The nanobody covers a patch on a glycosyltransferase family 2 protein from Erysipelotrichaceae, made up of a helix, a short loop and the exposed edge of the strand that follows. All effects below come from comparing computer-predicted complexes, so neither structures nor outcomes are measured.

Target: MALSESGVSVLIPAYNAADYIDKTLQSVIDQQYDDYEIVIVDDGSSDTTIRVIESWKKRYPQKFIIKTQKNSGVSATRNTLLSLARKKYFTFLDSDDYLDN

Starting nanobody: QVQLQESGGGLVQPGGSLRLSCAASGSISSIDRMGWYRQAPGKQREPVAISLSEDRTAYAEPVKGRFTISRDNAQNKVYLQMNSLKPEDTAVYYCWLLLSPGGPESWGQGTQVTVSS

Predicted starting complex, target first:
């Protein structure tokens, strides 16, 4: 019975993003389109980025996939994000950027 | 040590089609992921279509419904069928391969795709 979903994985690499990632994530949550997931890979942040991300998952557990890795750089982080994505389509969103309606 | 060879690029009019092909050779015991990236002038190299496994593919949103990736695992080849091409698809297209999670990436030399009337 399960059909493949054709929604969008919003892929967010995060590194020391505690000061600005809230706005980024709020902009995704505020979208009217709801066939999406948010995938975040923390690339070994030294600030409170992980705590901020986990608080978002607690509020929206069905929307978030979160992984932390040892700091390996943005290219490796993007590859990890792609491996975690479950939707047919993807888009990258920087942790200091945001989506418009 | 893996070598990637692309082919199939060229000049095409808007609305046209191209099929890119990439052959992998060298010391290959298994392939974790293969796919296609592109780099337009002045932009970062970005993924376009990734074969994550034999049954899982993922596409960048701008190519939704127009591009199709496929693999031939017996010959270690990956293809990108590009239909309904638009000028914004103009870029150098790179074949990409990852042998194992966390391993180094392998890249082809790139093939130019130009969509212009």
């Amino acid at each position: 019975m399960a059909l493949s979903e054709s929604g969008v994985s919003v892929l967010i690499p995060a590194y020391n993003a505690a000061d600005y990632i809230d706005k980024t994530l709020q902009s995704v949550i505020d979208q009217q389109y709801d066939d999406y997931e948010i995938v975040i890979v923390d690339d070994g942040s030294s600030d409170t980025t992980i705590r901020v991300i986990e608080s978002w998952k607690k509020r929206y557990p069905q929307k978030f996939i979160i992984k932390t890795q040892k700091n390996s750089g943005v290219s490796a982080t993007r590859n990890t994000l792609l491996s975690l994505a479950r939707k047919k389509y993807f888009t990258f969103l920087d942790s200091d950027d945001y989506l418009d309606n | 040590q893996v070598q990637l060879q692309e082919s199939g690029g060229g000049l095409v009019q808007p609305g046209g089609s191209l099929r890119l092909s990439c052959a992998a050779s060298g010391s290959i015991s298994s392939i974790d992921r293969m796919g296609w990236y592109r780099q337009a002038p002045g932009k970062q190299r970005e993924p376009v279509a990734i074969s994550l496994s034999e049954d899982r593919t993922a596409y960048a949103e701008p190519v939704k419904g127009r591009f199709t990736i496929s693999r031939d695992n017996a010959q270690n080849k990956v293809y990108l069928q590009m239909n309904s091409l638009k000028p914004e698809d103009t870029a150098v297209y790179y074949c990409w391969l990852l042998l194992s999670p966390g391993g180094p990436e392998s890249w082809g030399q790139g093939t130019q795709v130009t969509v212009s009337s």

Residues are numbered sequentially along each chain, without an antibody numbering scheme. Changes are always in the binder, and each variant is built on and compared with the running best, initially the starting design.

## Variant 1: R33F + A58L

The binder's Arg33, in CDR1, hydrogen-bonds to the backbone of target Asn79, while Ala58, in CDR2, rests against target Phe90. The predicted effect is positive, making this the running best.

Phe33 lies on target Ser83, and Leu58 reaches Leu82 as well as Phe90. The binder's Ile50 and Leu98 also settle against Leu82 and Asn79, respectively. Better nonpolar coverage of the helix probably helps, though neither change can be credited alone.

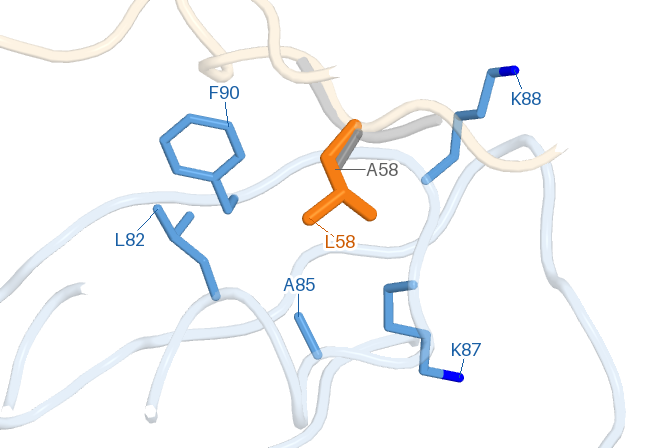
A58L near target Leu82 and Phe90, with the old side chain gray, the new one orange and target residues blue. Throughout, dashed lines are the polar contacts of just the one model drawn; the text counts only contacts that most of the models share.

## Variant 2: R56P + L58F

In CDR2, Arg56 hydrogen-bonds to the backbone of target Ala85, and Leu58 contacts Leu82 and Phe90. Predicted binding is much weaker.

No reliable binding arrangement emerges. Proline cannot donate arginine's hydrogen bond and phenylalanine may crowd the site, so either could be responsible.

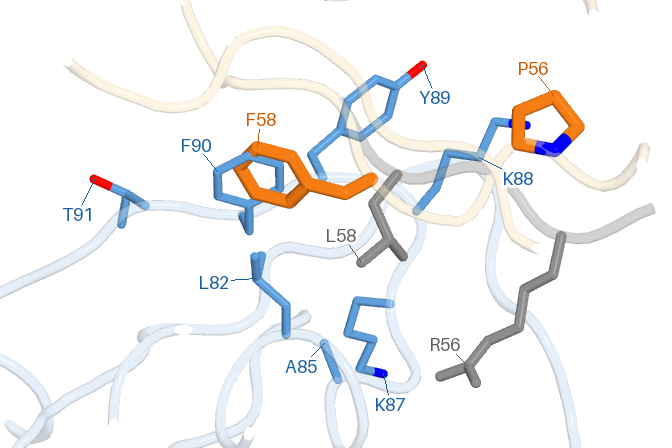
L58F + R56P laid onto the earlier design's pose, near target Leu82, Ala85 and Phe90.

## Variant 3: P101L

Pro101, in CDR3, has no lasting contact with the target. The change is expected to help and is carried forward.

Leu101 lies against target Asn79 and Ser83. Its longer side chain likely covers helix surface that proline cannot reach, showing that even polar residues can offer a packing surface.

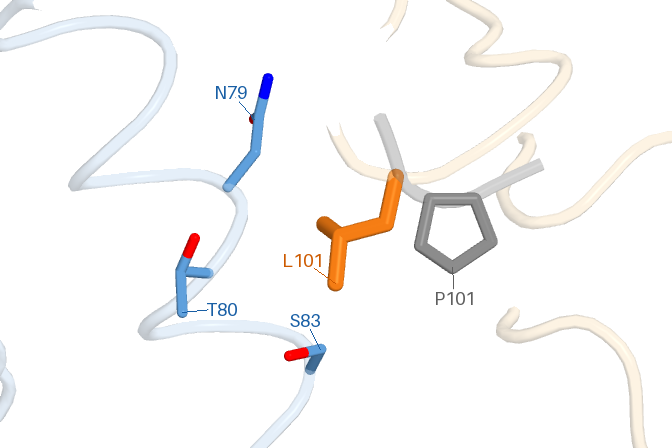
P101L beside target Asn79, Thr80 and Ser83.

## Variant 4: F33R + E105D

Phe33 sits on target Ser83, and Glu105, in CDR3, hydrogen-bonds to Ser75 and Asn79. This pair is expected to hurt considerably.

Arg33 hydrogen-bonds to Ser83, but the shorter Asp105 only grazes Asn79. The binder also loses packing from Ile50 to Leu82, Leu58 to Ala85, and Leu98 to Asn79. The new hydrogen bond apparently cannot make up for a looser interface.

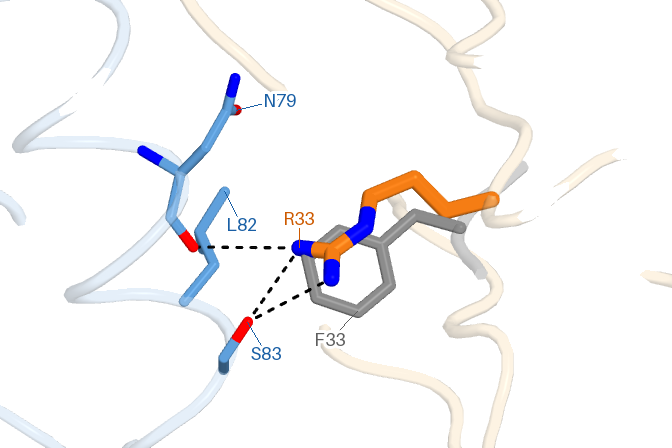
F33R beside target Asn79, Leu82 and Ser83.

## Variant 5: R56N + Y59R

Arg56 bonds to target Ala85. Tyr59, also in CDR2, forms backbone-to-backbone hydrogen bonds with target Lys88 and Phe90 and leans on Lys88 and Tyr89. The predicted effect is strongly negative.

The binder has no dependable placement. Asparagine may be too short to reach Ala85, and arginine at 59 could be repelled by Lys88.

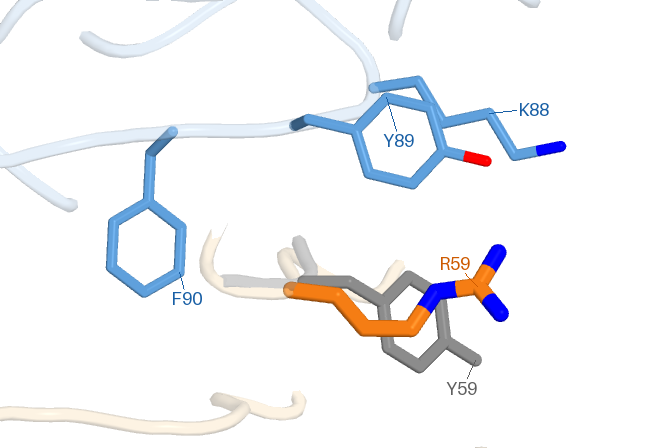
Y59R near target Lys88, Tyr89 and Phe90.

## Variant 6: Y59M + E105D

Tyr59 pairs with the target strand and contacts Lys88 and Tyr89, while Glu105 bonds to Ser75 and Asn79. Predicted binding comes out weaker.

Met59 keeps the backbone pairing and Tyr89 contact but leaves Lys88's packing behind, and Asp105 hardly reaches Asn79. The cost could come from either site.

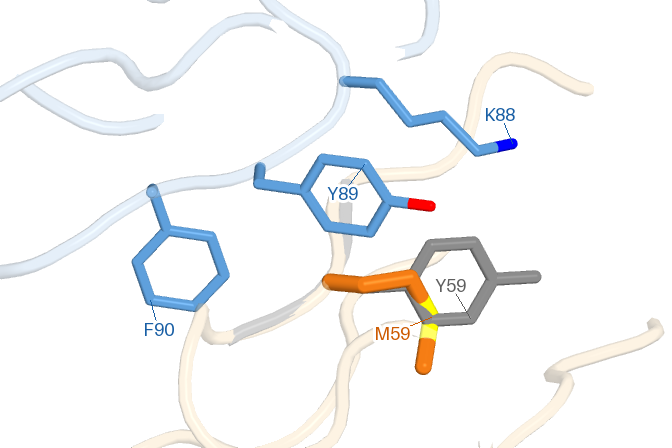
Y59M beside target Lys88, Tyr89 and Phe90.

## Variant 7: T57I + E105T

Thr57, in CDR2, only brushes target Lys88, whereas Glu105 bonds to Ser75 and Asn79. Predicted binding is essentially unchanged, so the running best stays.

Ile57 remains peripheral, and Thr105 merely skims Asn79. Glu105's hydrogen bonds therefore seem dispensable, unless the isoleucine masks their loss.

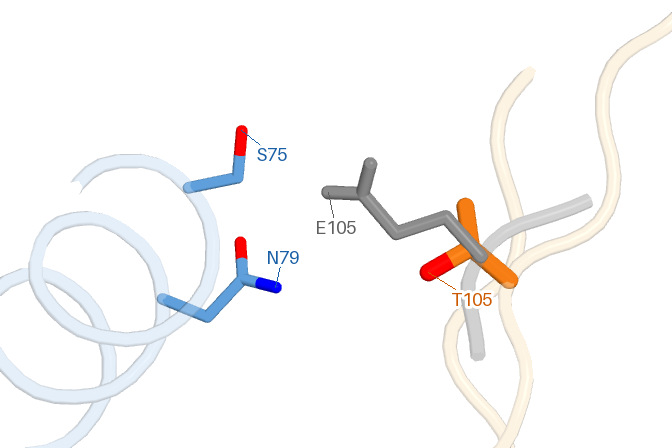
E105T near target Ser75 and Asn79.

## Variant 8: Y59M + L98T

Tyr59 lies along target Lys88 and Tyr89, and Leu98, in CDR3, covers Asn79. Together the changes are expected to hurt badly.

Met59 again keeps the strand pairing without packing against Lys88, and Thr98 scarcely meets Asn79. The drop is larger than in variant 6, which also carries Y59M, suggesting that leucine's coverage of Asn79 matters.

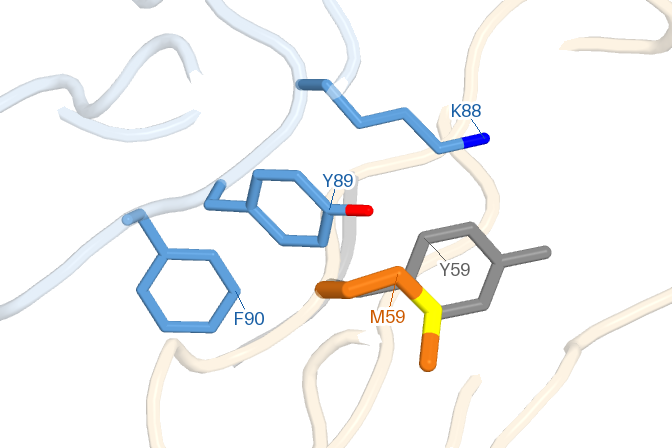
Y59M with target Lys88, Tyr89 and Phe90.

## Variant 9: R56W + W96Y

Arg56 supplies the hydrogen bond to target Ala85, while Trp96, in CDR3, grazes Asn79. The result is far weaker predicted binding.

The complex is too uncertain for contacts to be read. Tryptophan may be unable to replace arginine's flexible reach, and losing Trp96 could disturb the binder's own packing.

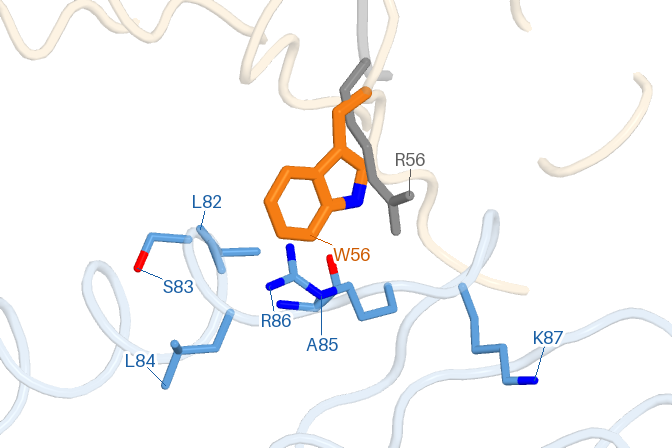
R56W laid onto the earlier design's pose, near target Ala85, Arg86 and Lys87.

## Variant 10: R56L + E105W

Both old residues make hydrogen bonds, Arg56 to target Ala85 and Glu105 to Ser75 and Asn79. Here the predicted effect is sharply negative.

No convincing complex forms. Leucine's side chain cannot hydrogen-bond, and since position 105 tolerates threonine, suspicion falls on position 56, although tryptophan's bulk could also interfere.

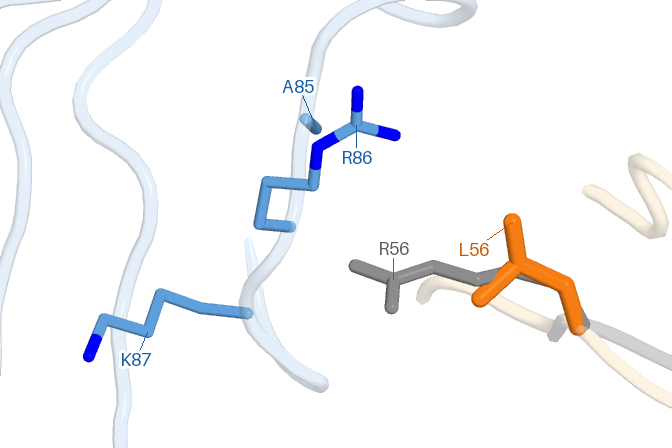
R56L laid onto the earlier design's pose, near target Ala85, Arg86 and Lys87.

## Variant 11: Y59K

Tyr59 pairs with the strand through its backbone and touches target Lys88 and Tyr89. On its own, the change is expected to hurt.

Lys59 preserves the pairing and Tyr89 contact but no longer packs against Lys88. Placing a positive charge beside that lysine is a plausible cause.

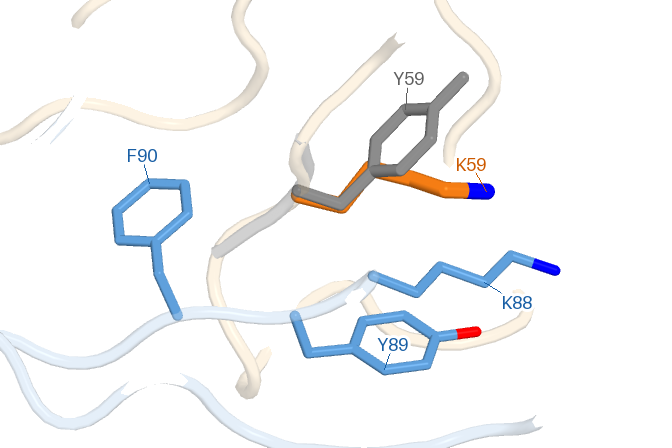
Y59K beside target Lys88, Tyr89 and Phe90.

## Variant 12: L58F + Y59H

Leu58 nestles among target Leu82, Ala85 and Phe90, next to Tyr59 on Lys88 and Tyr89. Predicted binding becomes much weaker.

No trustworthy arrangement is found, so contacts cannot explain the result. A bulkier residue at 58 and a more polar one at 59 might unsettle the strand pairing.

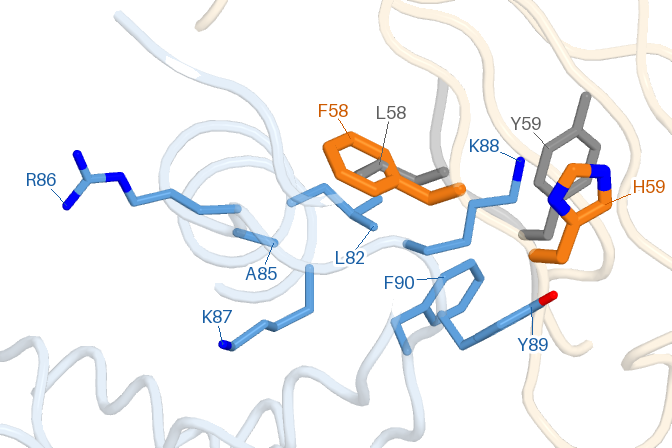
L58F + Y59H near target Leu82, Ala85 and Lys88 to Phe90.

## Variant 13: D32E + F33M

In CDR1, Asp32 makes no consistent target contact and Phe33 rests on Ser83. Predicted binding is stronger, and this becomes the running best.

Glu32 just brushes Ser83, while Met33 spreads across Asn79, Leu82 and Ser83. The binder's Leu52 also comes to rest on Ser83. Flexible methionine probably follows the helix better than a rigid ring, though Glu32 may contribute.

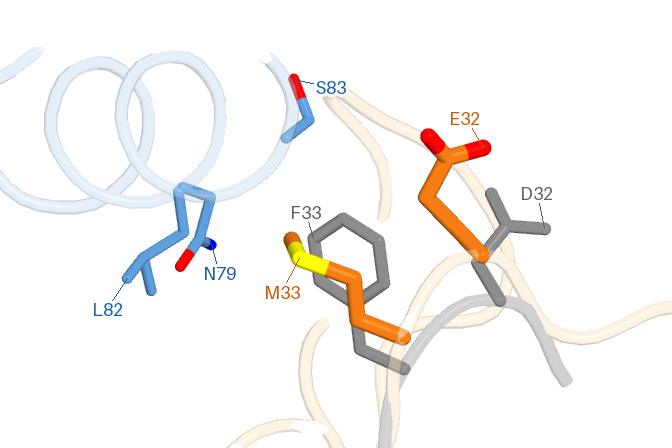
F33M + D32E beside target Asn79, Leu82 and Ser83.

## Variant 14: Y59I

Tyr59 still pairs with the strand and contacts target Lys88 and Tyr89. The predicted effect is neutral, and tyrosine stays.

Ile59 retains the backbone bonds and Tyr89 contact, while its Lys88 packing and Met33's contact with Ser83 disappear. Lost Lys88 packing alone is thus a poor explanation for the earlier results at 59. Isoleucine may be tolerated because it is uncharged and favors strands.

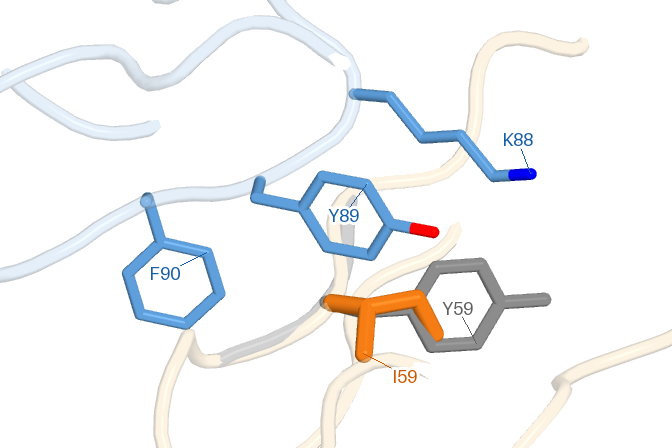
Y59I beside target Lys88, Tyr89 and Phe90.

## Variant 15: L52E + L101Y

Leu52, in CDR2, sits on target Ser83, and Leu101 covers Asn79 and Ser83. For this pair the predicted effect is negative.

Glu52 makes only glancing contact with Leu82 and Ser83, and Tyr101 keeps Ser83 but loses Asn79. Met33 also comes off Ser83, and Leu58 off Ala85. A charge and a large ring probably fit this aliphatic cluster less well.

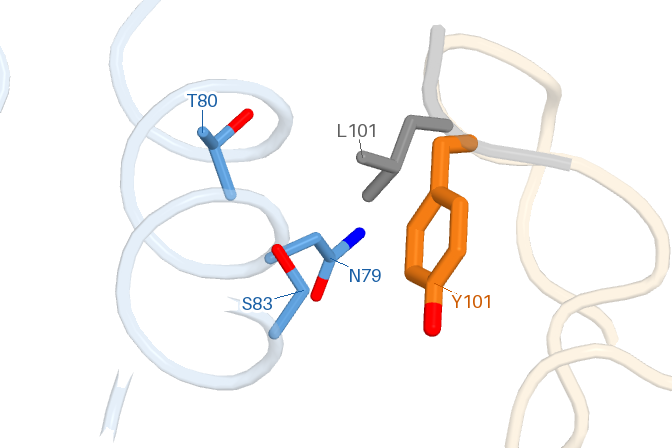
L101Y near target Asn79, Thr80 and Ser83.

## Variant 16: T57V + Y59F

Thr57 skims target Lys88, while Tyr59 packs against Lys88 and Tyr89. The changes are expected to make little difference and are not kept.

Val57 stays marginal, and Phe59 reproduces tyrosine's packing and backbone bonds. Neither hydroxyl group appears necessary.

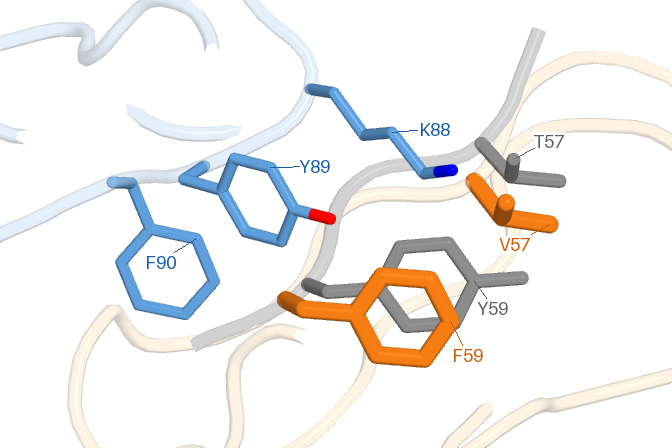
T57V + Y59F beside target Lys88, Tyr89 and Phe90.

## Variant 17: L58F + W96L

Leu58 contacts target Leu82, Ala85 and Phe90, and Trp96 lightly touches Asn79. Predicted binding is far weaker.

Phe58 keeps leucine's partners and adds Lys88. Binder Ile50 reaches Phe90, Thr57 gains a backbone hydrogen bond to Lys88, and Glu105 bonds to Ser75. However, Leu96 has no stable contact and Met33 leaves Asn79. With so much gained, the contacts do not readily explain the drop.

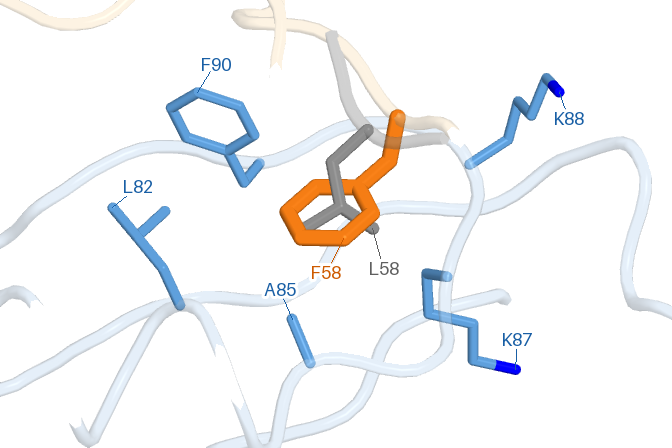
L58F among target Leu82, Ala85, Lys88 and Phe90.

## What this target wants

The best design overall is variant 13, carrying D32E + R33M + A58L + P101L relative to the start. Its predicted binding is much stronger than the starting design's, and its interface is modelled with confidence.

Final nanobody: QVQLQESGGGLVQPGGSLRLSCAASGSISSIEMMGWYRQAPGKQREPVAISLSEDRTLYAEPVKGRFTISRDNAQNKVYLQMNSLKPEDTAVYYCWLLLSLGGPESWGQGTQVTVSS

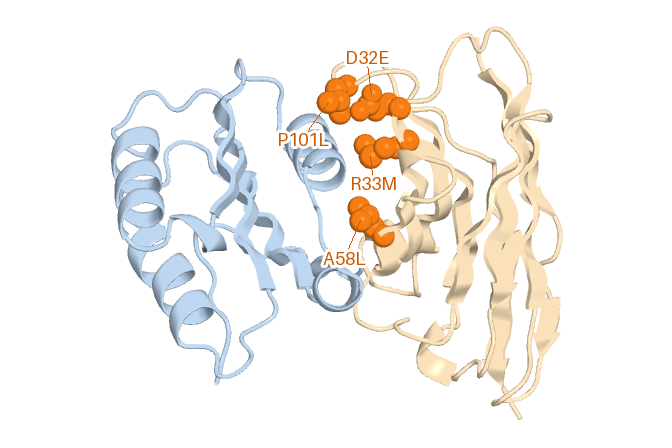
The final complex, with the target pale blue, the binder pale orange and side chains that differ from the start as orange spheres.

Along the target strand, the predictions favor keeping the backbone pairing of binder positions 59 and 61 with Lys88 and Phe90. Framework residues support it, with Pro47 on Phe90 and Phe92, Ala60 on Phe90, and Lys64 on Tyr89. Position 59 accepts tyrosine, phenylalanine or isoleucine, whereas positive charge there is disfavored.

Over the helix, the predictions favor medium-sized nonpolar side chains. Binder Met33, Ile50, Leu52, Leu98 and Leu101 together cover target Asn79, Leu82 and Ser83, while Leu58 bridges Leu82, Ala85 and Phe90. Charged residues at 33 or 52, threonine at 98 and tyrosine at 101 each feature in variants with weaker predicted binding.

It looks safest to keep Arg56, with its hydrogen bond to Ala85, and Trp96, and to avoid phenylalanine at 58. Every variant departing from that advice has much weaker predicted binding, although none isolates the change. Positions 57 and 105 seem more forgiving, but aspartate and tryptophan at 105 appear only in variants expected to hurt.